Designing a nanobody against ribosomal silencing factor RsfS

The starting design was a nanobody of 113 residues that could not be placed with confidence anywhere on its target, the ribosomal silencing factor RsfS from Planctomycetaceae. Nothing here was measured; every structure and outcome is a prediction.

Target sequence: MTNATQTRVSKTDGQVTAIRSEAVVQRALENACRIANVCDEYRGLDTVVLDLTQVTPLFDYFVVTTGKSRRQLHAIADHSDDAMRDVGSQRRSTSGYETEWVCQDYGDVVLHVFSPDARNLYDLENLWADAPRVDWQAAVNNA

Starting nanobody sequence: QVQLVESGGGLVQPGRSLRLSCAASGYTISDAILAWYRQAPGKQRELVASIFSRGLTLYADSVKGRFTISRDNGKNTVYLQMNSLKPEDTAVYYCNVPPENYWGQGTQVTVSS

Predicted starting complex, target first:
Amino acid sequence: MTNATQTRVSKTDGQVTAIRSEAVVQRALENACRIANVCDEYRGLDTVVLDLTQVTPLFDYFVVTTGKSRRQLHAIADHSDDAMRDVGSQRRSTSGYETEWVCQDYGDVVLHVFSPDARNLYDLENLWADAPRVDWQAAVNNA
Amino acid sequence: QVQLVESGGGLVQPGRSLRLSCAASGYTISDAILAWYRQAPGKQRELVASIFSRGLTLYADSVKGRFTISRDNGKNTVYLQMNSLKPEDTAVYYCNVPPENYWGQGTQVTVSS
């Protein structure tokens, strides 16, 4: 019997932790979809929104996309930051801006912009196989 | 000036355990994303485990339930506890700060009956 407790979501009765209200999670979802829409606008490939709200209390959503050039990686990252700043969400950190994996952490949402090679190397789908995907295109179209 | 030094590898029989360590110098890991990768002969390097600054741990399916990544910020060190080792875990294991692209030299793990 394998015990993988380090990867298990902390769970206390089917509720998100006391620090994450429904309103906070809903705002995080809106922000994730906002970033995904920017990714699409700047022609990011294979954009997915991963729902981590049932996986961990530490993050609500990851947005993952692929750019084919450094210029495209930067455009996606920079315009996502602009969109988040416009709604009052401050970037907590940016890592890897000059690499093949740009990671922008907004607390509730984290944007991951990869080159194709980096995306294959990091294999995010394998790491988050159990995280539900958000139909972010439906959410953006209904806004 | 940034160094990541892996240790703890070796030759072990299937079913046994090893604990890998990666000591960082010239870089403070407390807020970093940290990862362990491995590369088997003739294969591409693959992600094994990652830990984010706020403690989220993520694992490749092939090691989930057997491996544990952890961090000791006071010692500026990241660990990989590897239990129930299998021959397919044989590889050179690297620690890495992926967004910053810092890599260690690697440590060999060989699991052989």

Residues are numbered sequentially along each chain, not by an antibody scheme. CDR1, CDR2 and CDR3 are the nanobody's three variable loops.

Trial 1. The substitution p.Phe52Trp enlarged an aromatic residue in CDR2, whose contacts were unknown because the starting pose was uncertain. It was expected to enhance affinity, and the variant became the running best. The nanobody now had a defined pose, with Trp52 against the target's Phe59, Phe62, His112 and Leu124. The larger indole ring probably filled this mostly hydrophobic patch well enough to anchor the loop.

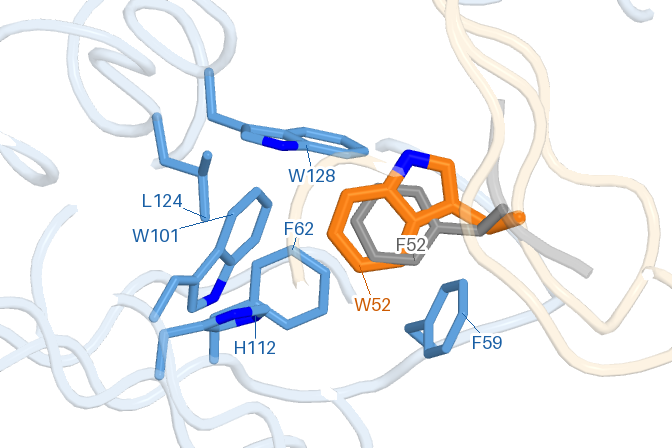
The p.Phe52Trp site, with the old side chain in gray, the new one in orange, and target residues including Phe59, Phe62, His112 and Leu124 in blue. Here and below, any dashes link polar atoms that lie close in one sampled model; a bond that most other predictions lack is treated as absent in the text.

Trial 2. In CDR2, p.Arg54Tyr replaced an arginine that lay against target Leu58, Phe59 and Gly107. It also formed a salt bridge with target Asp105 and a hydrogen bond to the Gly107 backbone, despite the nearby positive charge of target Arg92. The change was expected to reduce affinity greatly. No reliable pose remained, plausibly because a neutral ring could not replace the charge pairing.

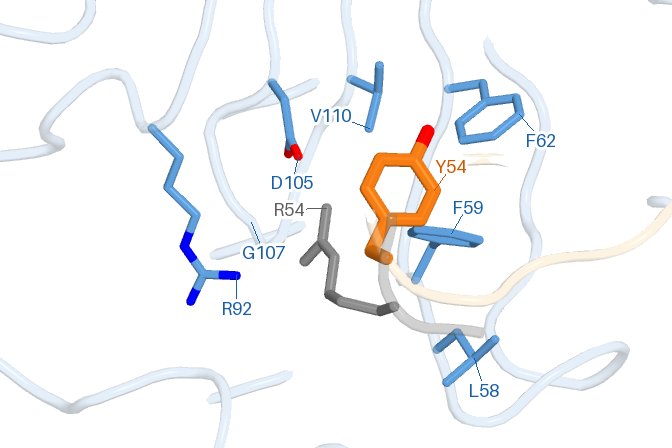
The p.Arg54Tyr site with target Leu58, Phe59, Arg92, Asp105 and Gly107.

Trial 3. With p.Trp52Lys, a flexible, charged side chain replaced the ring that touched target Phe59, Phe62, His112 and Leu124. A large reduction in affinity was expected, so Trp52 stayed. The nanobody's placement became uncertain. Lysine lacks a broad, flat surface, and burying its charge among these residues would probably be costly.

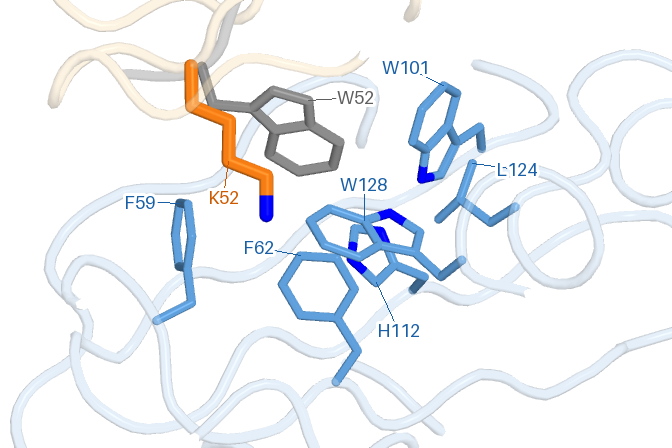
The p.Trp52Lys variant laid onto the earlier pose, beside target Phe59, Phe62, His112 and Leu124.

Trial 4. The substitution p.Arg54Asn put a short amide in place of the arginine that paired with target Asp105 and reached the Gly107 backbone. This was expected to reduce affinity sharply, and Arg54 was kept. The variant had no dependable pose. Asparagine can donate hydrogen bonds, so the result suggested that polarity was insufficient without arginine's length or charge.

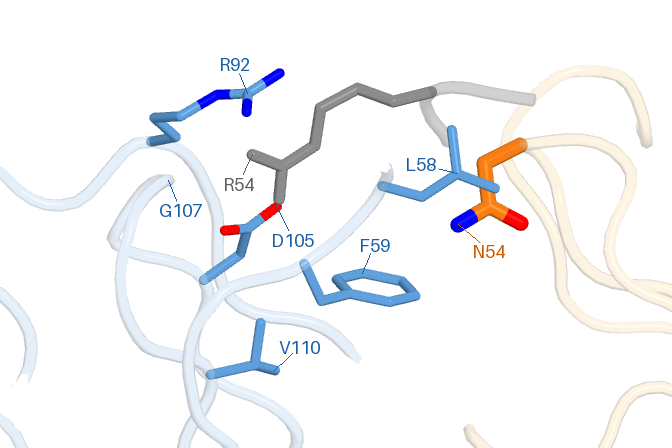
The p.Arg54Asn site among target Leu58, Phe59, Arg92, Asp105 and Gly107.

Trial 5. In p.Ser53Leu, a branched hydrophobic residue replaced a CDR2 serine that only grazed target Phe59 and Asp105. Affinity was expected to stay about the same, and the running best was unchanged. Leu53 rested against target Phe59, Asp105 and Val110, while binder Trp52 gained contact with target Leu127. The contacts did not explain why this extra packing brought no benefit.

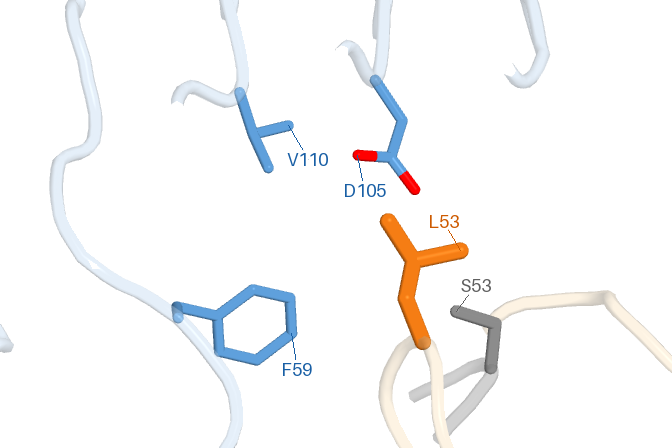
The p.Ser53Leu site facing target Phe59, Asp105 and Val110.

Trial 6. In CDR3, p.Pro99Tyr replaced a proline that sat against target Ser95, Trp101 and Cys103, its backbone hydrogen-bonded to target Thr99. The substitution was expected to reduce affinity greatly and was dropped. No pose could be assigned with confidence. Tyrosine may have been too bulky for a site that accommodated proline's compact ring.

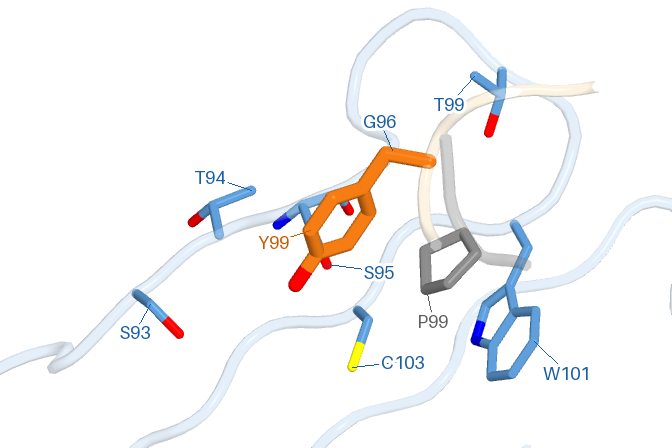
The p.Pro99Tyr variant laid onto the earlier pose, near target Ser95, Thr99, Trp101 and Cys103.

Trial 7. The substitution p.Pro99Phe exchanged the same proline, which touched target Ser95, Trp101 and Cys103, for an aromatic residue without a hydroxyl. Reduced affinity was expected, though less severely than with tyrosine, and Pro99 remained. The pose was again unresolved, suggesting that the hydroxyl alone had not been the problem.

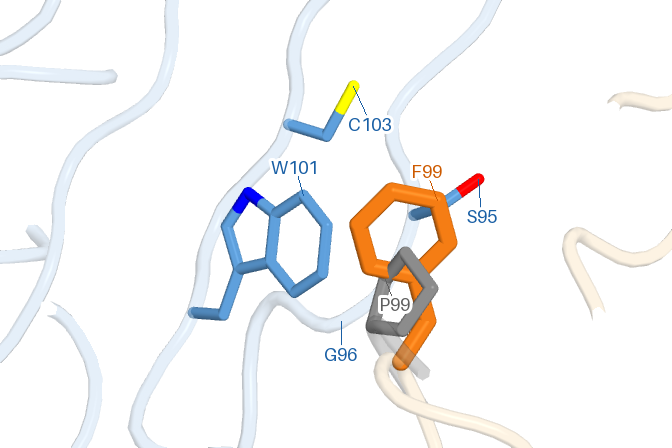
The p.Pro99Phe site with target Ser95, Gly96, Trp101 and Cys103.

Trial 8. With p.Pro99Ser, a small polar residue took over proline's place against target Ser95, Trp101 and Cys103. This was expected to reduce affinity steeply, leaving the running best as it was. The variant could not be placed reliably. Bulk could hardly be responsible here; serine probably offered too little nonpolar surface or left the loop too flexible.

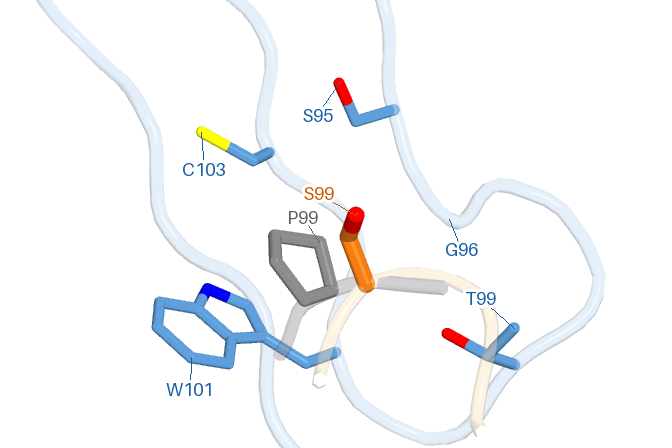
The p.Pro99Ser site beside target Ser95, Thr99, Trp101 and Cys103.

Trial 9. The substitution p.Ser53Met introduced a long, unbranched side chain where serine had brushed target Phe59 and Asp105. It was expected to enhance affinity greatly and joined Trp52 in the running best. Met53 lay against target Phe59, Asp105 and Val110. As the pose shifted, binder Trp52 gained target Trp101, while binder Leu58 and Pro99 lost target Trp128 and Cys103, respectively. Leucine had reached the same partners as methionine, so the difference may have come from methionine's flexibility allowing a better overall fit.

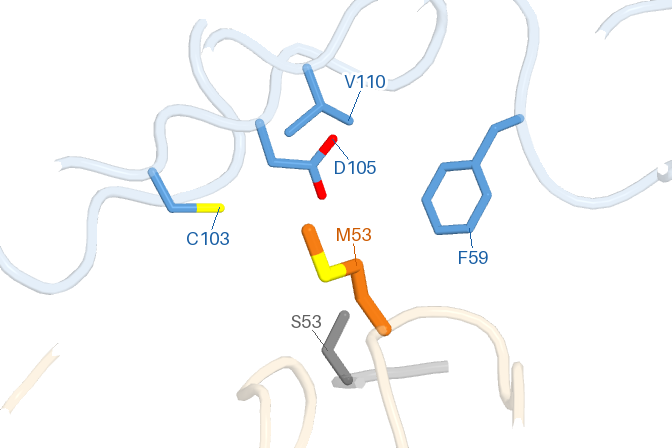
The p.Ser53Met site with target Phe59, Cys103, Asp105 and Val110.

Trial 10. The reversion p.Trp52Phe shrank the ring that now contacted target Phe62, Trp101, His112 and Leu124. It was expected to reduce affinity, so tryptophan was retained. In a shifted pose, Phe52 touched target Phe62, Leu124 and Trp128, and binder Arg54 lost a hydrogen bond to the target's Leu58 backbone. Binder Tyr37, Leu47 and Leu56 picked up target Tyr122, Leu127 and Thr56, respectively, but these contacts apparently could not make up for the indole's wider reach.

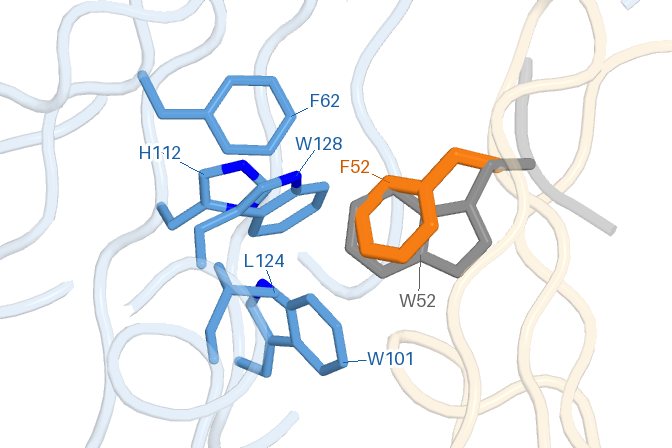
The p.Trp52Phe site among target Phe62, Trp101, His112, Leu124 and Trp128.

Trial 11. With Met53 in place, p.Pro99Phe was tried again, replacing a proline that now touched target Ser95 and Trp101 and hydrogen-bonded to Thr99. A large reduction in affinity was expected, and the variant was set aside. Phe99 kept those interactions and added target Gly96 and Cys103. However, binder Met53 lost target Val110, and binder Glu100 lost both its contact with target Ser95 and its hydrogen bond to the Gly96 backbone. The ring seemed to fit at the expense of other residues.

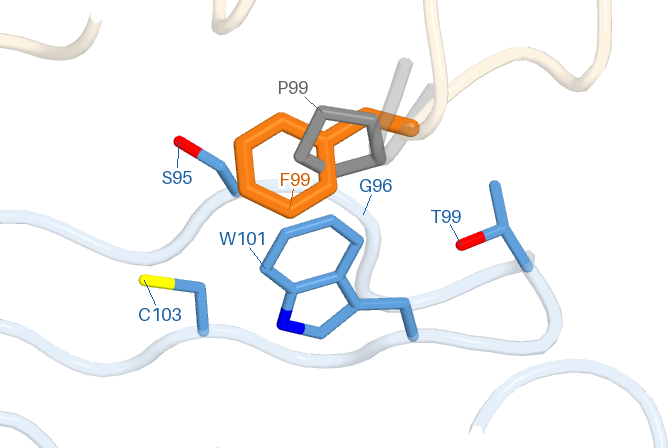
The p.Pro99Phe site with target Ser95, Gly96, Thr99, Trp101 and Cys103.

Trial 12. In CDR2, p.Leu56Gln placed an amide where leucine had touched target Leu58, Phe59 and Trp128. Enhanced affinity was expected, making this the running best. Gln56 kept the contacts with Phe59 and Trp128 and formed a hydrogen bond to target Thr56. The pose moved, bringing binder Trp52 and Leu58 against target Trp128. Glutamine probably suited this spot because it could lie along aromatic rings while reaching a polar partner.

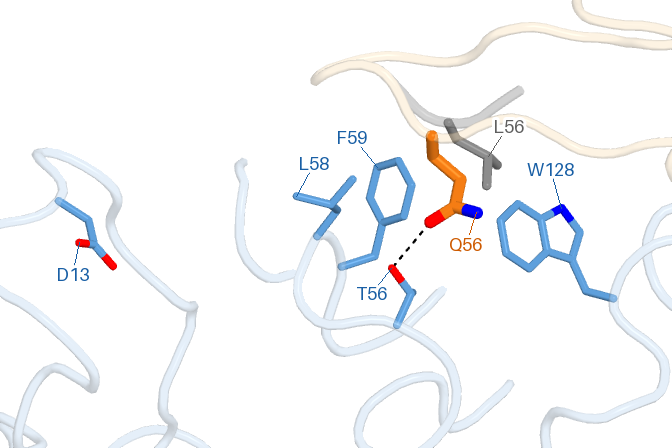
The p.Leu56Gln site near target Thr56, Leu58, Phe59 and Trp128.

Trial 13. The substitution p.Arg54Leu removed the arginine that bridged to target Asp105, lay along target Leu58 and Phe59, and hydrogen-bonded to that leucine's backbone. It was expected to reduce affinity severely and was not kept. No trustworthy pose emerged. With aromatic, polar and aliphatic replacements all faring poorly, a long, positively charged side chain appeared important here.

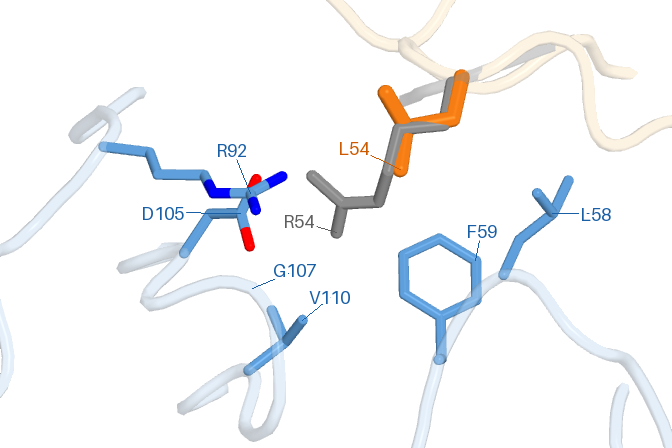
The p.Arg54Leu variant laid onto the earlier pose, with target Leu58, Phe59, Arg92 and Asp105.

Trial 14. With p.Pro99Ile, a branched aliphatic residue replaced the proline next to target Ser95, Thr99 and Trp101. Little change in affinity was expected, and proline stayed. Ile99 preserved proline's interactions and added target Cys103, while binder Trp52 gained target Leu127. Binder Met53 and Glu100 lost the same contacts as in trial 11, so those losses alone could not explain phenylalanine's result. The position seemed to tolerate a nonpolar side chain of moderate size.

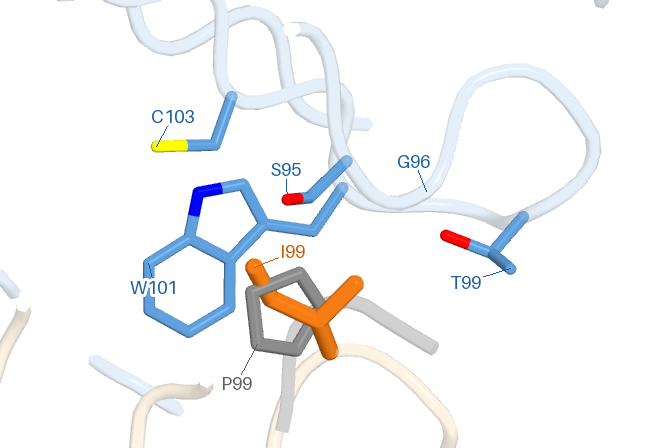
The p.Pro99Ile site beside target Ser95, Thr99, Trp101 and Cys103.

Trial 15. The substitution p.Leu58Ile moved the branch point of a binder CDR2 side chain resting on target Leu127 and Trp128. Affinity was expected to be essentially unchanged, and the running best kept leucine. Ile58 touched the same residues, suggesting that this hydrophobic surface accepted either shape.

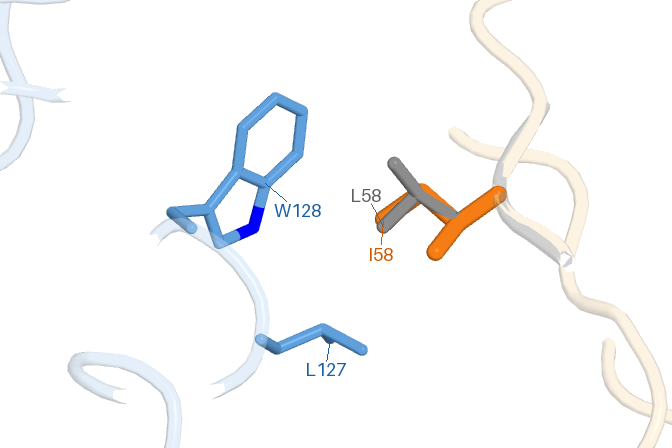
The p.Leu58Ile site facing target Leu127 and Trp128.

Trial 16. In CDR3, p.Pro98Lys replaced a proline that nestled against target Trp101 and Tyr122, with a hydrogen bond from its backbone to Tyr122. This was expected to reduce affinity and was not carried forward. Lys98 touched both rings but lacked the hydrogen bond. Binder Pro99 gained target Gly96 but lost its bond to Thr99, and binder Glu100 lost target Ser95. Proline's rigidity had probably held the loop in position for these backbone interactions.

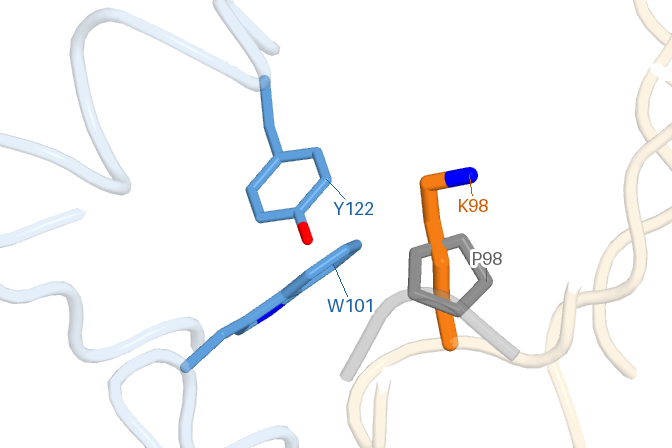
The p.Pro98Lys site with target Trp101 and Tyr122.

Trial 17. The substitution p.Gln56Met put a similarly sized thioether in place of the amide that hydrogen-bonded to target Thr56 and touched Phe59 and Trp128. A reduction in affinity was expected, so Gln56 remained. Met56 contacted target Thr56, Leu58, Phe59 and Trp128 without the hydrogen bond. Both leucine and methionine thus trailed glutamine, supporting the inference that the polar interaction mattered.

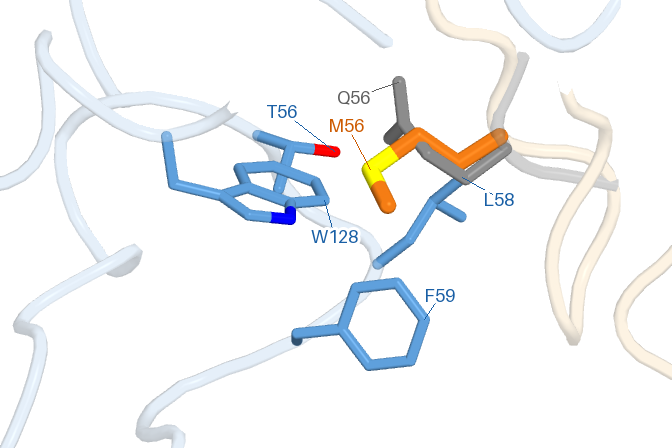
The p.Gln56Met site among target Thr56, Leu58, Phe59 and Trp128.

The best design overall came from trial 12 and carried p.Phe52Trp/p.Ser53Met/p.Leu56Gln. Together, these substitutions were expected to enhance affinity greatly over the start, and the interface was predicted with confidence.

Final nanobody sequence: QVQLVESGGGLVQPGRSLRLSCAASGYTISDAILAWYRQAPGKQRELVASIWMRGQTLYADSVKGRFTISRDNGKNTVYLQMNSLKPEDTAVYYCNVPPENYWGQGTQVTVSS

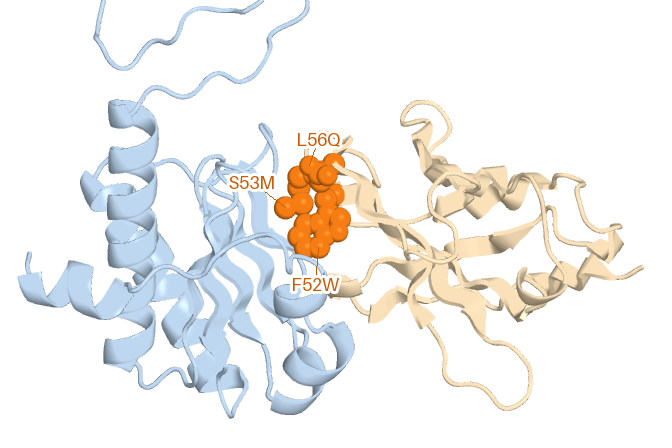
The whole final complex, with the target in pale blue, the binder in pale orange and the side chains that differ from the start as orange spheres.

For this target, the predictions favor a binder anchored through CDR2. Binder position 52 calls for a large aromatic, with tryptophan spanning target Phe59, Phe62, Trp101, His112, Leu124 and Trp128. Position 53 does best with flexible methionine against target Phe59, Asp105 and Val110. Position 54 favors arginine, which pairs with target Asp105, and position 56 favors glutamine, which reaches target Thr56 with a hydrogen bond. At binder position 58, either leucine or isoleucine covers target Leu127 and Trp128. In CDR3, the predictions favor proline at 98 and proline or isoleucine at 99, lying against target Trp101 with backbone hydrogen bonds to target Tyr122 and Thr99.

The choices they disfavor in the binder are lysine at 52 or 98, a smaller ring at 52, neutral replacements at 54, nonpolar side chains at 56, and aromatics or serine at 99. Touching more of the target did not by itself raise predicted affinity; the shape and polar partners of each side chain appeared to matter more.